# Substitutions in a minibinder against a bacterial cobalamin-binding protein

The target was a bacterial protein that binds cobalamin (vitamin B12), and the starting design was a helical minibinder of 94 residues.

Target sequence: MIDDLGAEVPVTRPVQRVVSLVPSITEAIAKTCPQTLVGCTDYCIRPADLEVVVGQPVARVRGTKNPDRRAIVGLHPDLVVANQEENRKHDVILLRQAGVPVWVTRIDTVDEAVFSLTRLFEEGFGVRCPQWLEEADRQWREPWCGEVLSAVTAVWRDPWICVGPDTYIADVLRHVGVQPIDLPGGARYPHAALDDLVAARPDRVILPDEPYQFGPDDAGAFPDLDVRLVDGQKLAWYGPSMVGARQYLSSALR

Starting binder: GKMTFKEFKYKYGIENRPASAEKLRKALKEEGFDFSEDDAEVIYEILFTNEELDEMSEEEIIDYIAEDLAGVIDMDDEEEFARLVQVTYDYRMR

The predicted pose of the binder on its target:
Amino acid sequence: MIDDLGAEVPVTRPVQRVVSLVPSITEAIAKTCPQTLVGCTDYCIRPADLEVVVGQPVARVRGTKNPDRRAIVGLHPDLVVANQEENRKHDVILLRQAGVPVWVTRIDTVDEAVFSLTRLFEEGFGVRCPQWLEEADRQWREPWCGEVLSAVTAVWRDPWICVGPDTYIADVLRHVGVQPIDLPGGARYPHAALDDLVAARPDRVILPDEPYQFGPDDAGAFPDLDVRLVDGQKLAWYGPSMVGARQYLSSALR
Amino acid sequence: GKMTFKEFKYKYGIENRPASAEKLRKALKEEGFDFSEDDAEVIYEILFTNEELDEMSEEEIIDYIAEDLAGVIDMDDEEEFARLVQVTYDYRMR
């Protein structure tokens, strides 16, 4: 089997023991193939009672940028699932050298999220595309056809760090008629000075509640702009939370 | 759960990693190690994306670097590998 980066992944069928290094994919597995999940990271906070939902213990293998490789190998997984943006390349290399099959996803657009997750379940797990993913595809399939608003989306404060144009979040926003302004520097998540964000005169300032926990007090940094506090999961997670998120974001941002 | 900026930086890899890895690649070339861009990115990850290193002793950091480099860099010369470990440690501590 071939992952999103073109690597061959030697999976033993049936897949019975999966470690997920990606919070949104952990949620996807918990909803689709709960019996397979044996490990995840400390950042895999959803669903909330994960072990109750999946019906067995799930080991925590530290963080996405510092996974406990020894613990992962010791779980004897049939498959480890990772993401190109969220996980470190050398951790993938070292897990593969230890004989662990690793499937790396690449998800930078809504279409890629649907396609990559479909391939992961059908080709990787060998299961039918789940109904929630078919429903997400149906809800997100059509491009936006109405008026387009400009926005700045922050993911951190002090320093201010924003969402760049070539990210999954940016593509989610485009599907609800919100165009992220292009900030200088070419980074996927550029640093920005507050004065530059204000001077850009966006139609919206979008403050999600994760990764930085923006709240109503943070709107005070933009007193003359239209600040929208939003659910960060609905903005950034490619998984079951995609269902209903397009309508939520359209309502919250327009 | 309020995430610190250090945790955020490590979790999301927010830095301009290609430019930082290219700076490292050039610094290593000056020390006689000619790595590809892909290898330099991997070496950069080893040096700068594990926040636990900030709490380790010099000996512990050197052992960590040696272990992870040995898994990803193919170098038969033990003396040159030991020199690479020291050079990369020194680069991190700048």

The site combined target loops bearing nonpolar and aromatic residues (Val155, Trp156, Pro159, Ile161, Tyr189, Pro211) with a charged region that included Arg62, Arg69, Arg88 and Lys89, alongside His90.

Every structure and effect described here was computed, not measured. Each mutant was compared with the template, meaning the best design up to that point.

## N16E + N50D

Binder Asn16, in helix 1, grazed target Gly185, while the loop residue Asn50 brushed target Asn66 and Arg88. The mutant finished about level in the prediction, and the template stayed. Glu16 found no steady partner and Asp50 only skimmed Arg88, so neither new charge appeared to gain much.

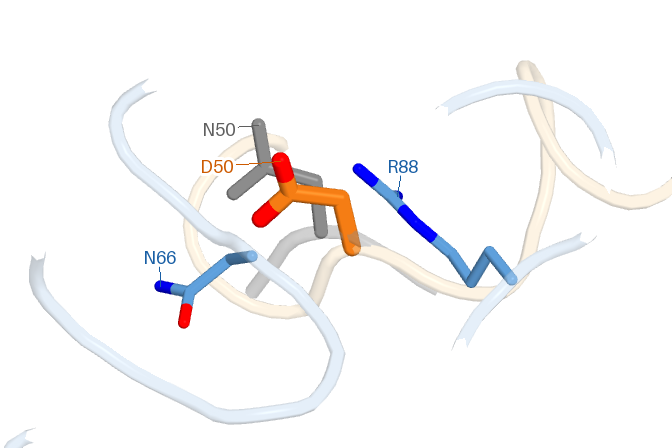
N50D beside target Asn66 and Arg88, with the old side chain gray, the new one orange and target residues blue. These views use one predicted model apiece and draw its polar contacts as dashes; the text counts only contacts that most of the models share.

## F5Y + P18L

Both positions lay in the binder's first helix: Phe5 rested against target Trp156, Pro159 and Ile161, and Pro18 had no lasting contact. This pair came out ahead and became the template. Tyr5 kept Trp156 and Pro159 but left Ile161, and Leu18 stayed off the target. The contacts did not explain the gain, though replacing a proline may have steadied the helix.

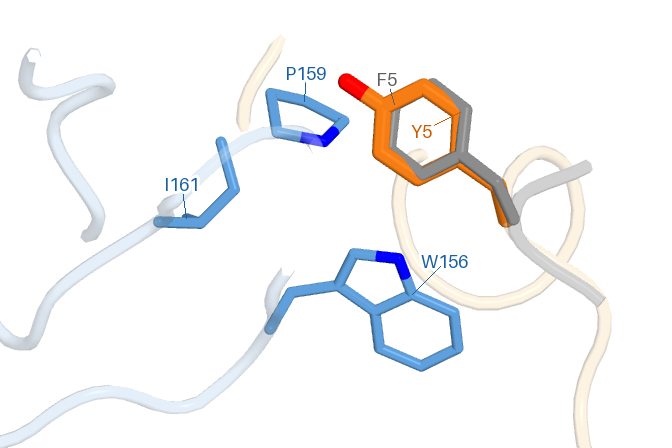
F5Y with target Trp156, Pro159 and Ile161.

## N50Y + G71L

Binder Asn50 lightly touched target Lys65, Asn66 and Arg88, and Gly71, in helix 4, made a backbone hydrogen bond to target Gln97. The prediction put the mutant far behind. It could not be placed on the target with confidence; either larger side chain may have crowded the interface.

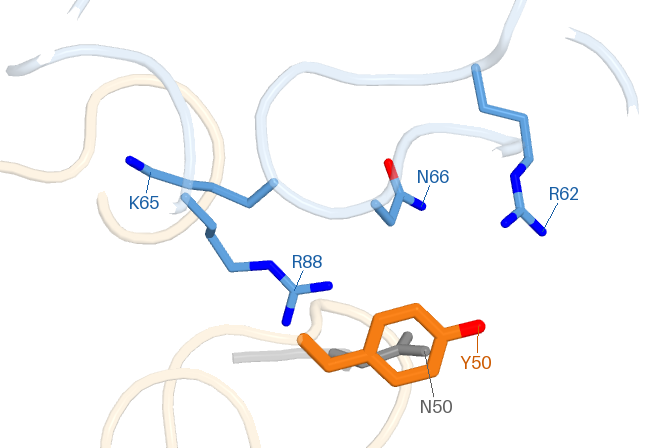
N50Y near target Arg62, Lys65, Asn66 and Arg88.

## D68E + G71Y

In binder helix 4, Asp68 formed a salt bridge with target Arg69 and leaned on Leu94, while Gly71 bonded to Gln97. The mutant came out behind. Glu68 kept the bridge and hydrogen-bonded to target His90, but binder Glu45 lost its bond to that histidine's side chain. Tyr71 met Leu94 and gave up Gln97. The new contacts seemingly came at the expense of better ones.

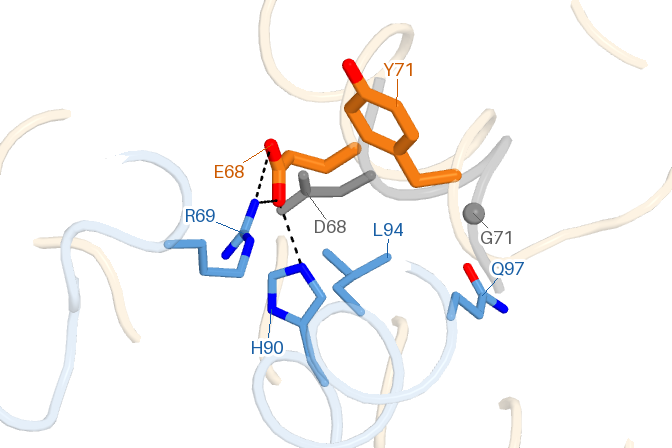
D68E + G71Y among target Arg69, His90, Leu94 and Gln97.

## N16E + N50D on the F5Y + P18L template

Here binder Asn16 had no steady partner, and Asn50 grazed target Lys65, Asn66 and Arg88. This time the pair came out ahead and was carried forward. Glu16 merely brushed target His191, and Asp50 Arg88. Elsewhere, binder Tyr10 gained contact with target Asn87, Lys11 with Glu85, and Glu15 with the Arg188 backbone. Helix 1 may have settled differently, but the earlier tie left the benefit of these substitutions uncertain.

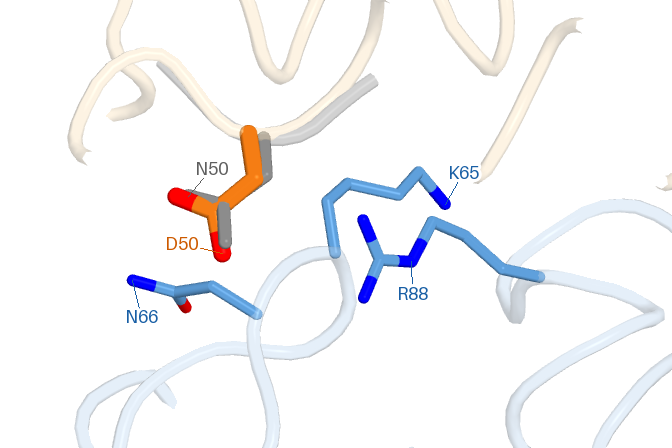
N50D with target Lys65, Asn66 and Arg88.

## Y12F + D68Y

Binder Tyr12, in helix 1, nestled against target Val155, Tyr189 and Pro211, and Asp68 paired with target Arg69. The mutant fell far behind, with no reliable placement. Exchanging a small acid for a bulky neutral ring seemed a likelier cause than losing a hydroxyl, although the two were not separated.

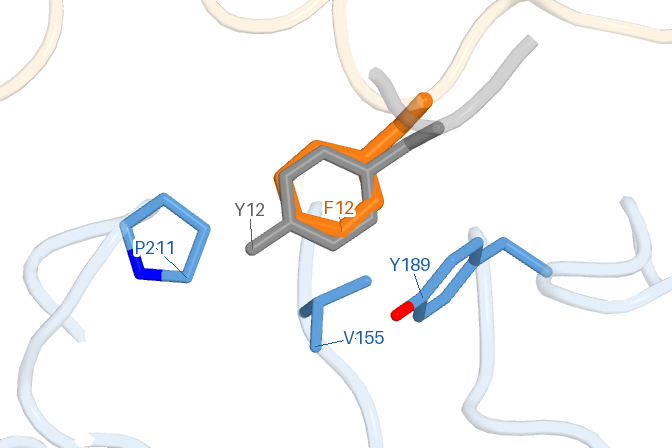
Y12F against target Val155, Tyr189 and Pro211.

## E45R + D50G

Binder Glu45, in helix 2, lay against target Arg88, Lys89 and His90, hydrogen-bonding to the backbone of the last two and to the histidine side chain. Asp50 only skimmed Arg88. This mutant ended far behind the template, and its position on the target was uncertain. Arginine probably could not replace a carboxylate that accepted hydrogen bonds in such basic surroundings; glycine may also have loosened the loop.

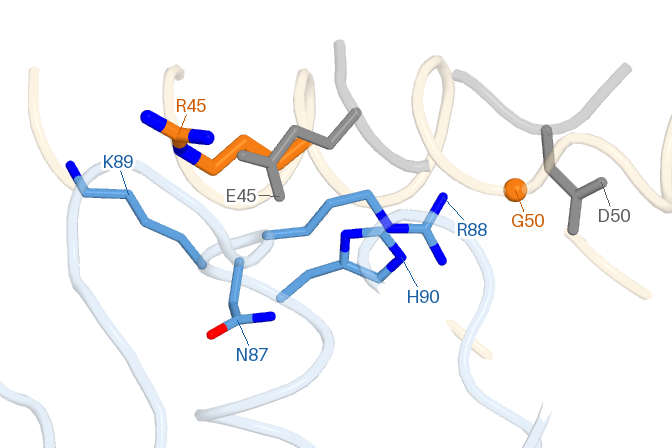
E45R + D50G laid onto the earlier design's pose, with target Asn87, Arg88, Lys89 and His90.

## Y12L + D68T

These substitutions replaced the binder ring lying on target Val155, Tyr189 and Pro211 and the acid paired with target Arg69. The result was far behind in the prediction, and no convincing complex emerged. Leucine lacked the flat aromatic face and threonine the charge, so either loss could have mattered.

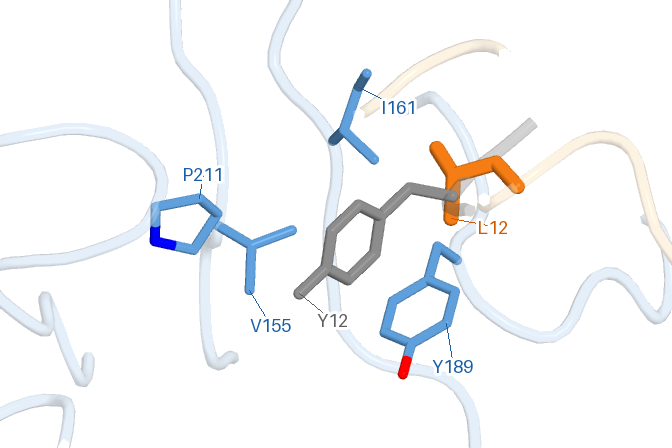
Y12L near target Val155, Ile161, Tyr189 and Pro211.

## Y10F + S20E

In helix 1, binder Tyr10 sat on target Asn87 and Arg88, while Ser20 had no regular contact. The mutant came out ahead and took over as template. Phe10 kept both neighbors and added target Glu86; Glu20 remained off the interface. The ring may have fitted more closely without its hydroxyl, or glutamate may have favored the helix.

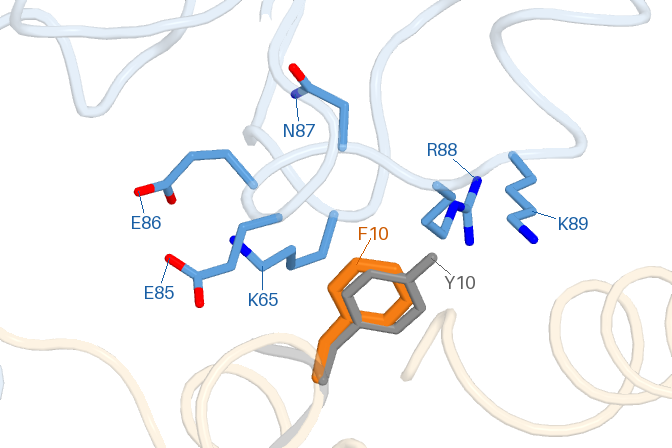
Y10F with target Lys65, Glu85, Glu86, Asn87, Arg88 and Lys89.

## Y12F + D68G

Binder Tyr12 still rested on target Val155, Tyr189 and Pro211, and Asp68 on Arg69 and Leu94. The prediction left this pair far behind. Phe12 retained all of the tyrosine's neighbors, whereas Gly68 lost the salt bridge and only grazed target His90. Binder Glu45 also lost its bond to the His90 side chain. This pointed toward position 68, without clearing Y12F.

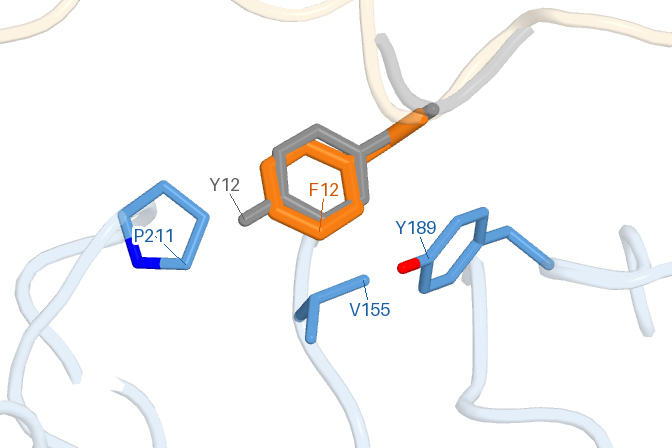
Y12F beside target Val155, Tyr189 and Pro211.

## E16D + V42Y

Binder Glu16 brushed target His191, and Val42, in helix 2, fitted against target Lys89, His90 and Ile93. The mutant trailed by a wide margin and had no dependable pose. Tyrosine was plausibly too large for the valine's space, though aspartate could also have weakened helix 1.

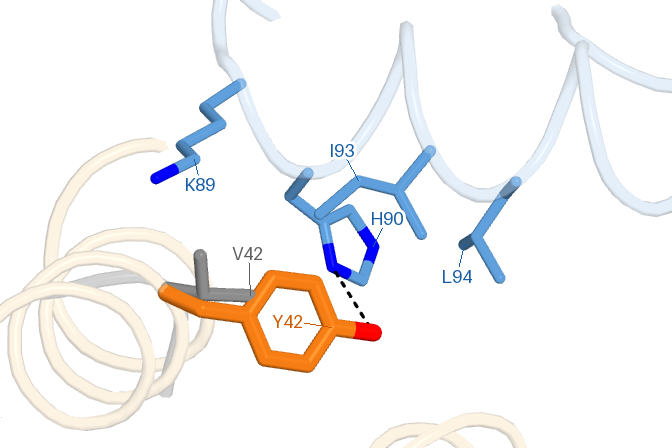
V42Y among target Lys89, His90, Ile93 and Leu94.

## E41M + E52I

Binder Glu41 (helix 2) and Glu52 (helix 3) formed salt bridges with target Lys89 and Arg62, respectively. Their replacement came out far behind. Met41 lost steady contact and Ile52 hardly reached Arg62, while binder Lys11 lost its bridge to target Glu85. New contacts elsewhere, including binder Asp68 bonding to target His90, apparently could not make up for the missing charge pairs.

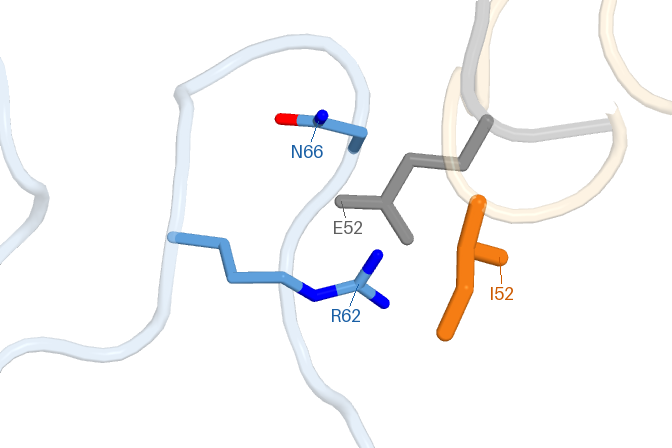
E52I near target Arg62 and Asn66.

## A66Q + T88L

Neither binder Ala66, in helix 4, nor Thr88, in helix 5, had a steady target contact. The mutant moved ahead in the prediction and was adopted as template. The new side chains also stayed off the target, but binder Asp68 now touched and hydrogen-bonded to target His90. An indirect adjustment of the binder's helices might have been responsible.

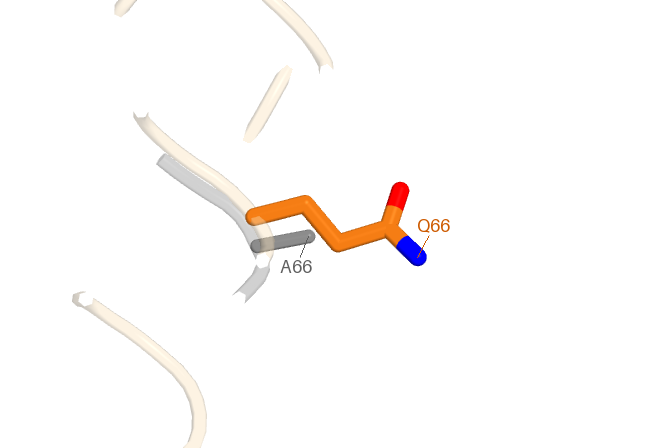
A66Q, with no target residue close enough to be drawn.

## E7Q + E16Q

In helix 1, binder Glu7 hydrogen-bonded to target Tyr43, and Glu16 skimmed target His191. This mutant came out behind. Both glutamines kept those contacts, leaving no clear structural explanation. Less negative charge may have suited this arginine-rich site less well.

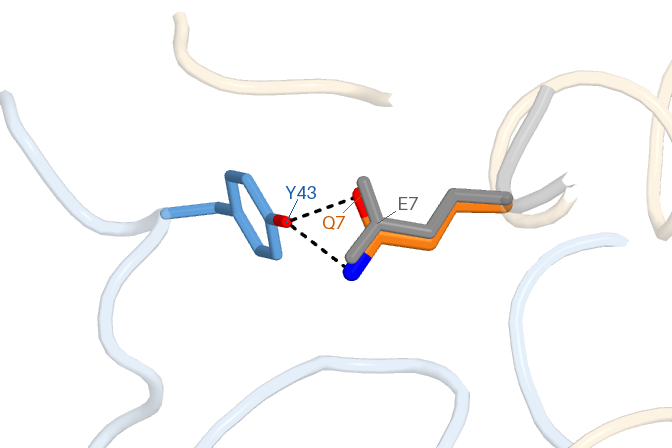
E7Q with target Tyr43.

## T49S + D68E

Binder Thr49, in helix 2, hydrogen-bonded to target Arg88, while Asp68 engaged target Arg69, His90 and Leu94. The pair finished behind the template. Ser49 kept its bond, and Glu68 kept its bonds to Arg69 and His90 but left Leu94 and approached the like-charged target Asp91. Binder Phe10 and Lys11 also lost packing contacts. As with the earlier D68E mutant, the longer acid may have fitted less well.

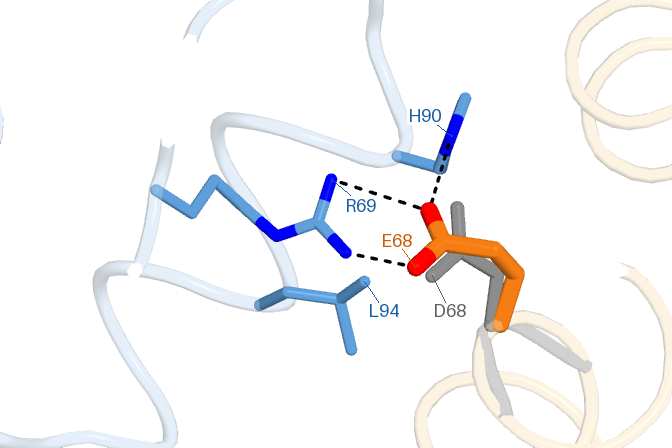
D68E with target Arg69, His90 and Leu94.

## The final design

The best design carried F5Y + Y10F + N16E + P18L + S20E + N50D + A66Q + T88L. It came out far ahead of the start in the prediction, with a confidently modelled interface.

Final binder: GKMTYKEFKFKYGIEERLAEAEKLRKALKEEGFDFSEDDAEVIYEILFTDEELDEMSEEEIIDYIQEDLAGVIDMDDEEEFARLVQVLYDYRMR

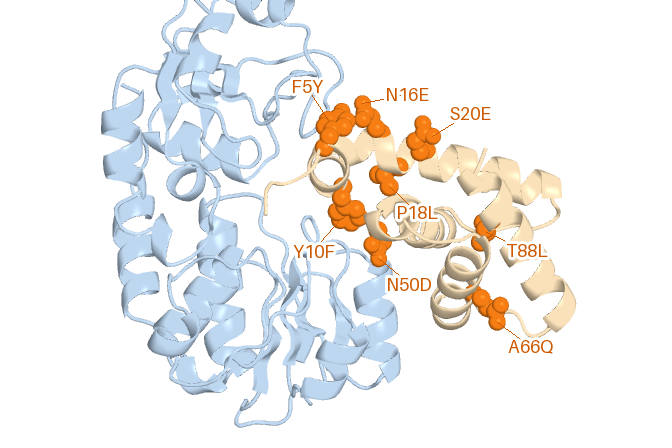
The whole final complex, with the target pale blue, the binder pale orange and side chains that differ from the start as orange spheres.

## What this target wants from a binder

The predictions favored aromatic side chains along binder helix 1: Tyr5, Phe8 and Tyr12 on the target patch around Val155, Trp156 and Pro211, and Phe10 along target residues 86 to 88. Binder Lys11 complemented target Glu85 and Glu86.

The basic region favored acids: binder Glu41 for target Lys89, Glu52 for Arg62, Glu67 for Arg70, Glu45 for His90 and the adjoining backbone, and Asp68 for Arg69 and His90. Every mutant that replaced Asp68 came out behind, even with glutamate. Compact nonpolar residues, binder Val42, Ile46 and Val72, covered target His90, Ile93 and Leu94.

Because substitutions came in pairs, individual effects remained inferences. With that caution, the predictions argued against removing or reversing the interface acids and against adding bulk at binder positions 42 and 71. They favored keeping those contacts while varying the margins, since every pair carried forward included a position with no steady hold on the target.